Nanobody design against Vibrio FliT

The helical site on the Vibrio flagellar protein FliT posed a mixed chemical problem: aliphatic side chains lay beside carboxylates and amides, so a binder had to cover greasy surface without stranding polar groups. All structures and binding effects described here were computed, and none was tested by experiment.

Target sequence: MKNELIEISDIDQLITQELEKVDFNAEEIQRLVDIREQLLQNLLTIVESNPSVKQEAEWQDLLIRTKRIVELMQNETTNVGKELHKFRYGQRSLQQYKKFI

Starting nanobody: EVQLVESGGGLVQPGGSLTLSCAASGFTFSSSTMAWYRQAPGKKRELVAGITSTGVTVYMDSVKGRFTISRDNAKNSVYLQMNSLRAEDTAVYYCATGSLAAILTRDAPEILWGQGTLVTVSS

Predicted starting complex, target first:
């Protein structure tokens, strides 16, 4: 459980670092977001069976990072448009787990 | 002490298949990201495939559809099934572990490597 949160944090670090580059690589963003979606699906399955995950600091950090990355992608050109849709879907999935704490 | 021991390398004809194995010890294997890297003579070591603790996989483009990474947490082992081998796949293959971020960037000094196993694809 903490391992899954750490892995998503690692991916989000890489996504953030790439988005902050002057000439970021949209294909790299696509690769990282695809990995993140798979990790998130695994995490959400665990959260469904273990709601106490929502009280962990790493969970709150995940919610904060998700909102920040959405904001970063909204400020970018169409190069990340497909990936922004994936992130917005992930944000809605997190909200289904009982309001961001 | 962390140990990663690769096996299964050898000489194989183009179009052939080979399975690499890596036995791991000295760390919590079930919570670790595992990877296979390779290094051909005169080239930099490159990520071939990675697998997270929960089974999410990543592959370099040139091996997608031909190579499959897998893990067996009960045996503390990671495997690379290599099919449809080509001369360009000739390299020393290394088992590796580290954080997912380190594995994906290759920049981090905390990546731990085995000693490697040679795969030669020769007509």
């Amino acid at each position: 459980m903490k391992n899954e949160l750490i892995e998503i944090s690692d991916i989000d670090q890489l996504i953030t670092q790439e988005l902050e580059k002057v000439d970021f690589n949209a294909e790299e963003i696509q690769r990282l977001v695809d990995i993140r979606e798979q990790l998130l699906q695994n995490l959400l399955t665990i959260v469904e069976s273990n709601p106490s995950v929502k009280q962990e600091a790493e969970w709150q950090d995940l919610l904060i990072r998700t909102k920040r990355i959405v904001e970063l992608m909204q400020n970018e050109t169409t190069n990340v448009g497909k990936e922004l849709h994936k992130f917005r879907y992930g944000q809605r999935s997190l909200q289904q787990y009982k309001k961001f704490i | 002490e962390v140990q990663l021991v690769e096996s299964g390398g050898g000489l194989v004809q183009p179009g052939g298949s080979l399975t690499l194995s890596c036995a791991a010890s000295g760390f919590t294997f079930s919570s670790s990201t595992m990877a296979w890297y390779r290094q051909a003579p005169g080239k930099k070591r490159e990520l071939v495939a990675g697998i997270t603790s929960t089974g999410v996989t990543v592959y370099m483009d040139s091996v997608k559809g031909r190579f499959t990474i897998s893990r067996d947490n009960a045996k503390n082992s990671v495997y690379l099934q290599m099919n449809s081998l080509r001369a360009e796949d000739t390299a020393v293959y290394y088992c590796a572990t580290g954080s997912l971020a380190a594995i994906l960037t290759r920049d981090a000094p905390e990546i731990l490597w085995g000693q490697g196993t040679l795969v030669t694809v020769s007509s």

Numbering ran sequentially along each chain, not by an antibody scheme. In the starting CDR2, T52 and S53 met target E7, while T54, V56 and V58 covered target E4, Q38, L39 and I35. In CDR3, L100, A101 and L104 spanned target E7, D10, I11, L14 and I35. Each mutant was built on and compared with the best design so far, called the reference.

1. S31→Y with A101→V was predicted to bind more weakly than the reference. S31 in CDR1 had grazed target N3, while A101 had made a backbone hydrogen bond to target D10 and rested against D10 and L14. The mutant could not be placed reliably, and neither enlargement could be blamed alone.

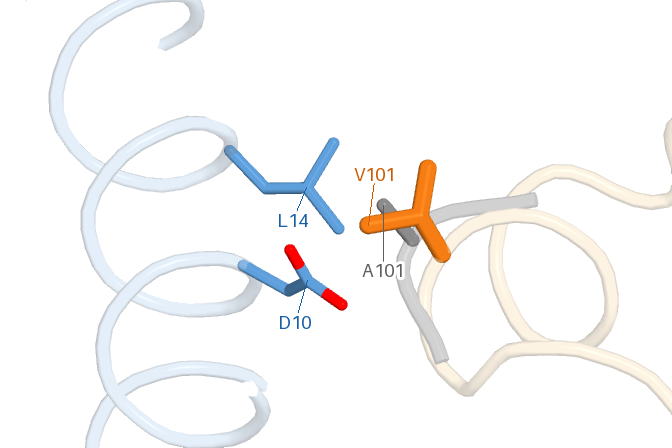
Binder edit A101→V is shown with target D10 and L14, with the old side chain gray, the new one orange and target residues blue. The close-ups each come from a single predicted structure, whose polar contacts are dashed; the text counts only contacts that most of the models share.

2. For S99→I with T105→V, the modelled interface was likely worse. These CDR3 residues had lightly touched target D10 and L14, respectively. Both edits replaced a hydroxyl-bearing side chain with hydrocarbon, but the pose was too uncertain to explain the loss.

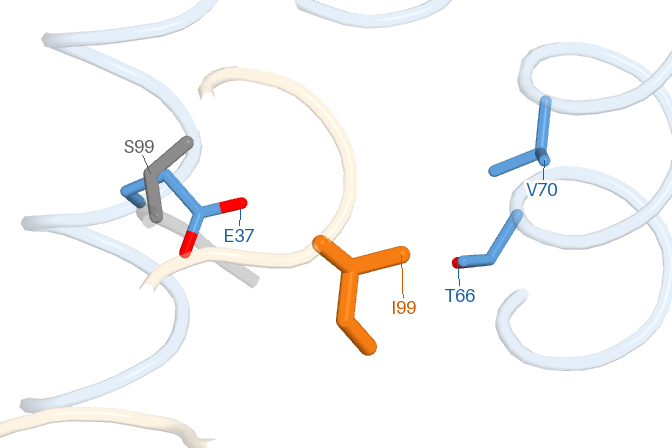
Binder edit S99→I is shown with target E37, T66 and V70, the old binder laid onto the new pose.

3. Bearing L104→W, the binder was expected to hold the target less strongly. Leucine had nestled against target L14 and I35. No dependable pose emerged with tryptophan, whose broad indole may have been too bulky for that aliphatic patch.

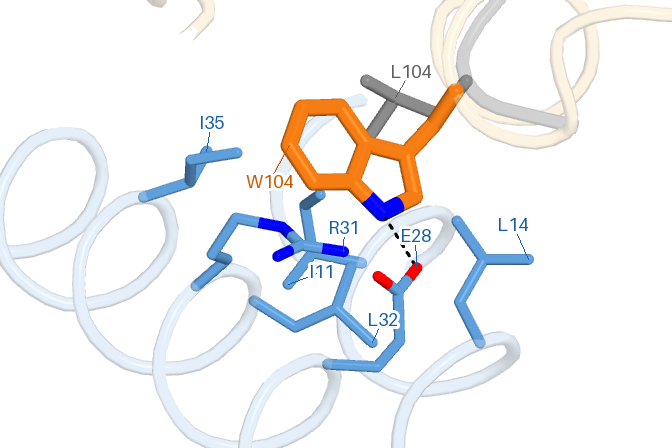
Binder edit L104→W is shown with target I11, L14, E28, R31, L32 and I35.

4. T52→N with L104→Y gave far weaker predicted binding. T52 had leaned on target E7, and L104 on target L14 and I35. The new contacts were unreliable. An aromatic ring may again have fitted poorly, though the asparagine could have contributed.

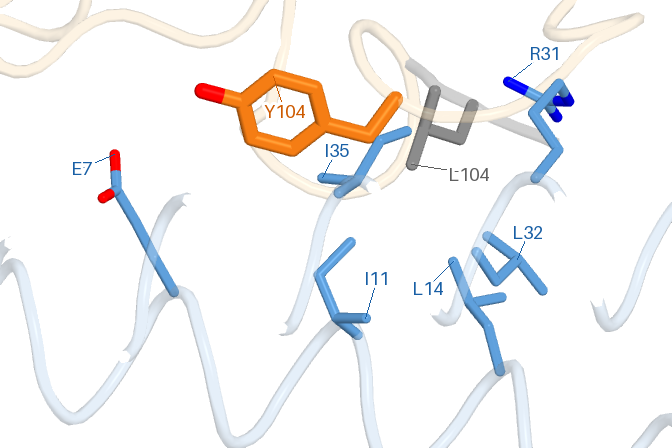
Binder edit L104→Y is shown with target E7, I11, L14, R31, L32 and I35.

5. The computed interface for S31→W with L100→M was likely far worse. S31 had only brushed target N3, whereas L100 had lain against target E7, D10 and I11, its backbone bonded to D10. Without a credible pose, the effects of the bulky ring and flexible methionine remained unexplained.

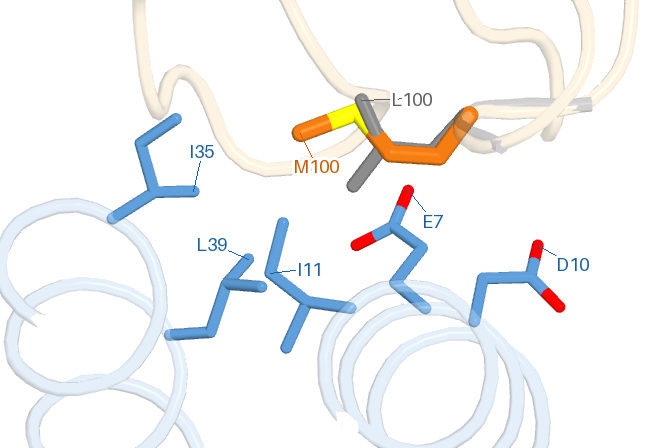
Binder edit L100→M is shown with target E7, D10, I11, I35 and L39.

6. With S31→T and V56→D, the binder was predicted to bind much less strongly. The first edit was conservative and peripheral, but V56 had covered target Q38 and L39. Placing a carboxylate against leucine was a plausible cost, although the paired edits and uncertain pose left this unproven.

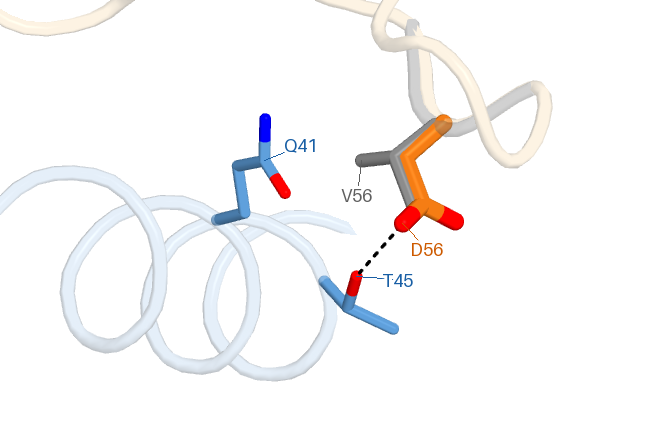
Binder edit V56→D is shown with target Q41 and T45, the old binder laid onto the new pose.

7. L104→E was modelled as binding far more weakly. The mutant had no trustworthy placement. Glutamate is costly to strip of water, and presumably made a poor substitute for leucine against target L14 and I35.

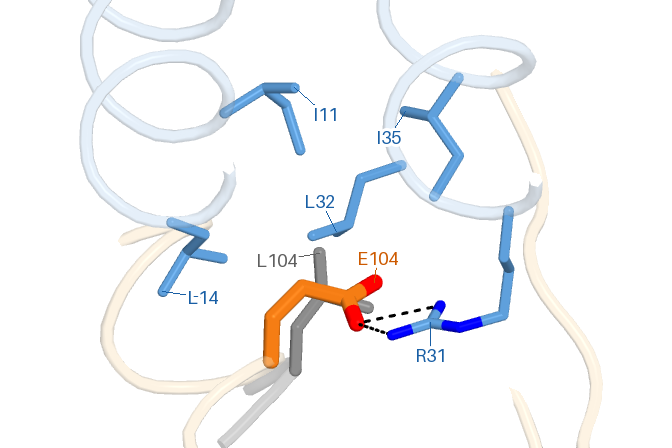
Binder edit L104→E is shown with target I11, L14, R31, L32 and I35.

8. For R106→G, the predicted interface was likely better, and this mutant became the reference. Neither residue at this CDR3 position touched the target consistently, so contacts did not explain the gain. Glycine may have eased the loop's conformation.

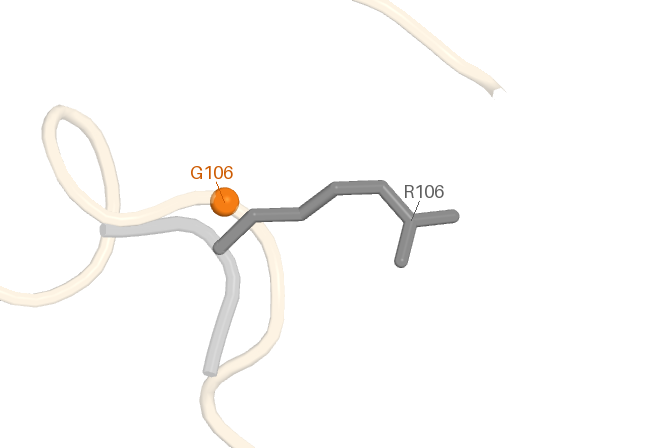
Binder edit R106→G is shown with no target residue near enough to draw.

9. Carrying T105→N, the binder had about the same predicted binding strength, and the edit was not kept. Both small polar residues only skimmed target L14, which suggested that little depended on the exchange.

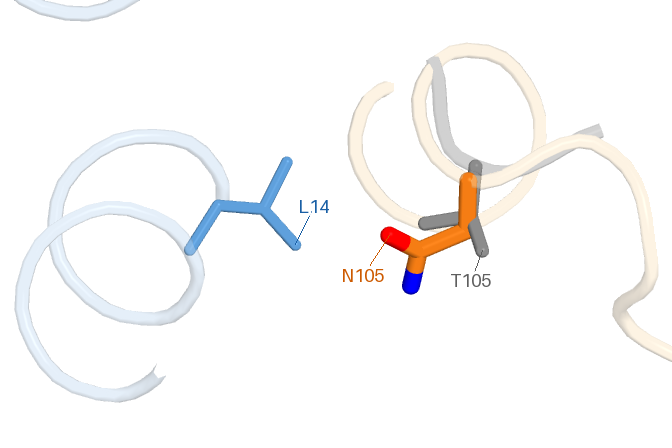
Binder edit T105→N is shown with target L14.

10. A101→M with E110→K was predicted to bind tighter, and both edits entered the reference. Methionine kept alanine's contacts and also reached target Q13, while CDR3 position 110 made no lasting contact before or after. Binder S31 and S53 gained hydrogen bonds to target N3, and T54 met target N42. However, L100 lost its bond and packing with target D10, and L104 left target I35. Longer reach or added positive charge facing an acidic target could have helped.

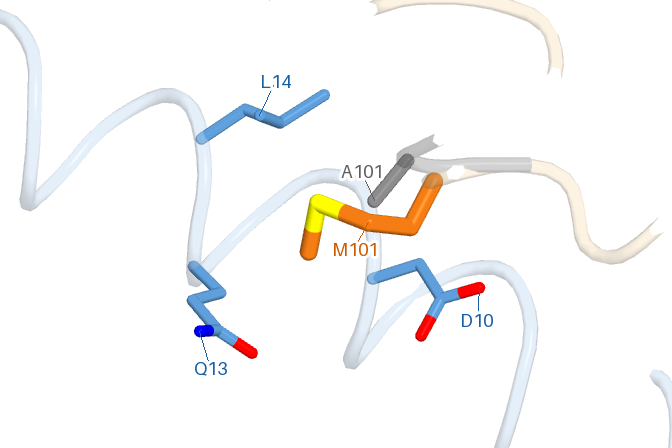
Binder edit A101→M is shown with target D10, Q13 and L14.

11. The modelled interface for M101→N was likely about equal to that of the reference, so methionine stayed. Asparagine retained the contacts with target D10 and L14 and traded packing against target Q13 for a hydrogen bond. Binder L100 regained its contacts with target D10. Position 101 apparently accepted either polar or nonpolar chemistry.

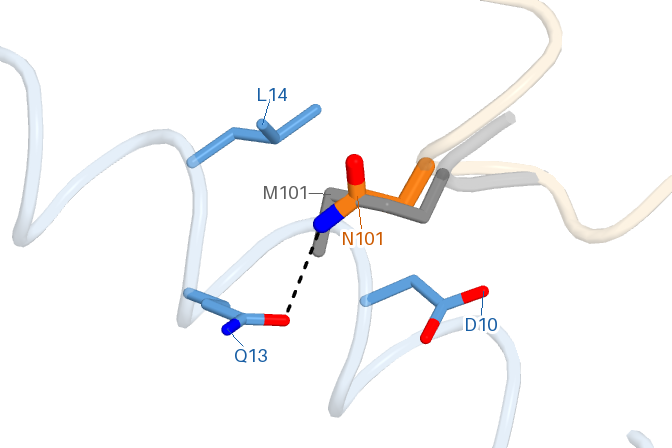
Binder edit M101→N is shown with target D10, Q13 and L14.

12. Bearing L100→F, the binder was expected to bind much less strongly. The ring touched target I11 as well as E7, and binder T57 and V58 gained contacts with target Q38 and R31. Yet the hydrogen bonds to target N3 disappeared, T52 left target L39, and binder D61 approached the like-charged target E27. Accommodating the ring seemed to disturb the wider interface.

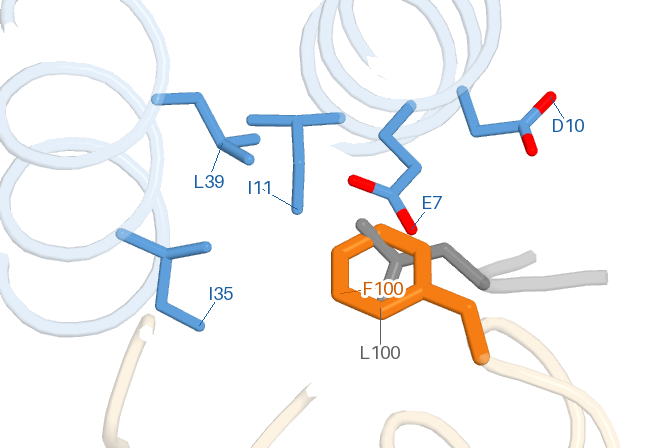
Binder edit L100→F is shown with target E7, D10, I11, I35 and L39.

13. S53→L with V56→I gave far weaker computed binding. Leucine lay against target N3, E4 and E7 and kept the backbone bond to E7, but lacked serine's hydroxyl bonds to N3 and E7. Binder S31 also lost its bond to target N3. Because isoleucine preserved valine's contacts with target Q38 and L39, the missing hydroxyl was the likelier cause.

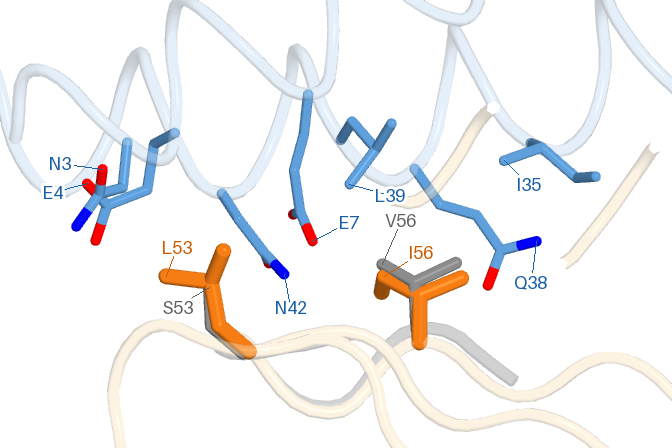
Binder edits S53→L and V56→I are shown with target N3, E4, E7, I35, Q38, L39 and N42.

14. For S99→R with L104→V, the predicted interface was likely worse. Arginine turned a glancing contact with target D10 into a salt bridge, and valine touched target I35 as well as L14. Meanwhile, binder T52 moved from target L39 to E7, and S31 and S53 lost their bonds to target N3. An added ion pair was apparently insufficient compensation.

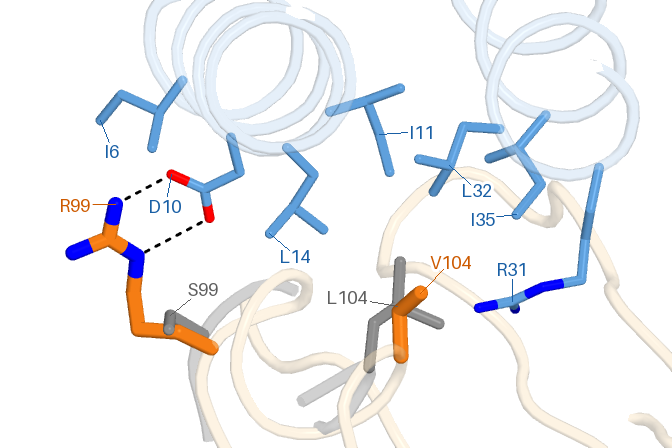
Binder edits L104→V and S99→R are shown with target I6, D10, I11, L14, R31, L32 and I35.

15. With S53→T and S99→H, the binder was modelled as holding the target much less strongly. Threonine still bonded to target E7, and histidine, like serine, scarcely reached target D10. However, the pose shifted, and binder positions 31 and 53 lost their bonds to target N3. Either larger side chain might have displaced the loops.

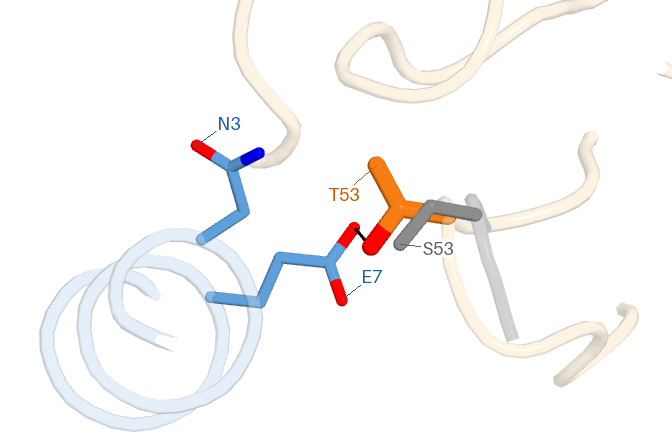
Binder edit S53→T is shown with target N3 and E7.

16. S31→E with M101→K was predicted to bind tighter, and both edits were carried forward. E31 kept the backbone bond to target N3. Lysine preserved the contacts with target D10 and L14 and hydrogen-bonded to target Q13, while binder L100 recovered its backbone bond to D10. A hydrocarbon stem with a polar tip plausibly suited this mixed patch, but asparagine had made similar contacts without a gain, so E31 may also have mattered.

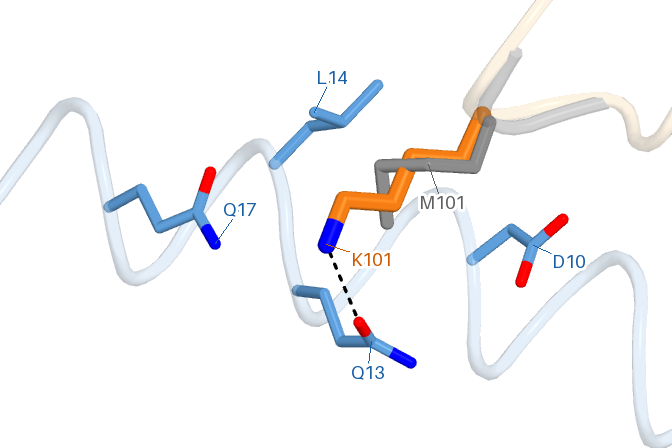
Binder edit M101→K is shown with target D10, Q13, L14 and Q17.

17. The computed interface for K101→L with P109→D was likely worse. Leucine replaced the hydrogen bond to target Q13 with packing, L100 lost its bond to target D10, and T105 lost its packing against target L14. CDR3 position 109 had no stable target contact in either form, but exchanging proline for an acid could have loosened the loop.

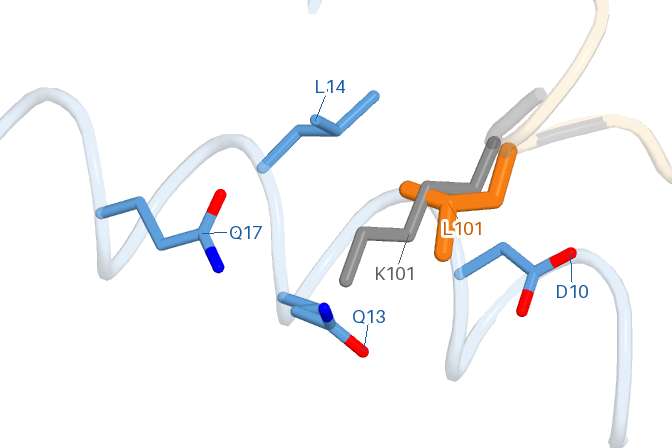
Binder edit K101→L is shown with target D10, Q13, L14 and Q17.

Mutant 16 was the best overall, carrying S31→E, A101→K, R106→G and E110→K relative to the start. Its predicted interface was far better than the starting one and was modelled with moderate confidence.

Final nanobody: EVQLVESGGGLVQPGGSLTLSCAASGFTFSESTMAWYRQAPGKKRELVAGITSTGVTVYMDSVKGRFTISRDNAKNSVYLQMNSLRAEDTAVYYCATGSLKAILTGDAPKILWGQGTLVTVSS

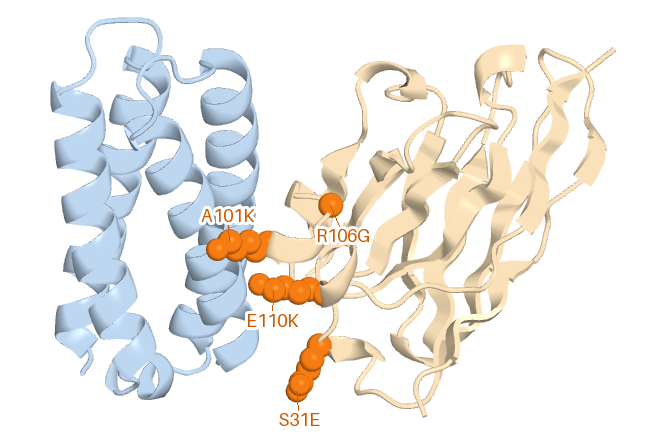
The whole final complex is shown with the target pale blue, the binder pale orange and side chains that differ from the start as orange spheres.

The predictions favored a binder with small hydrogen-bonding groups beside aliphatic packing. Binder S53 bonded to target N3 and E7, T54 to target N42, and the backbone of position 31 to target N3. Compact T52, V56 and V58 covered target I35, Q38 and L39. In CDR3, leucines at 100 and 104 met target I11 and L14, supported by T105, while the backbones of 100 and 101 held target D10. Position 101 tolerated varied side chains that reached target Q13, with lysine favored alongside E31. Away from the contacts, G106 helped on its own, whereas K110 was only tested in a pair.

The predictions argued against aromatic rings at binder positions 100 and 104 and an acid at 104. Less certainly, because the edits were paired, they also disfavored an acid at 56 and larger residues at 53 or 99. New contacts did not pay off when the hydrogen bonds to target N3 were lost with them.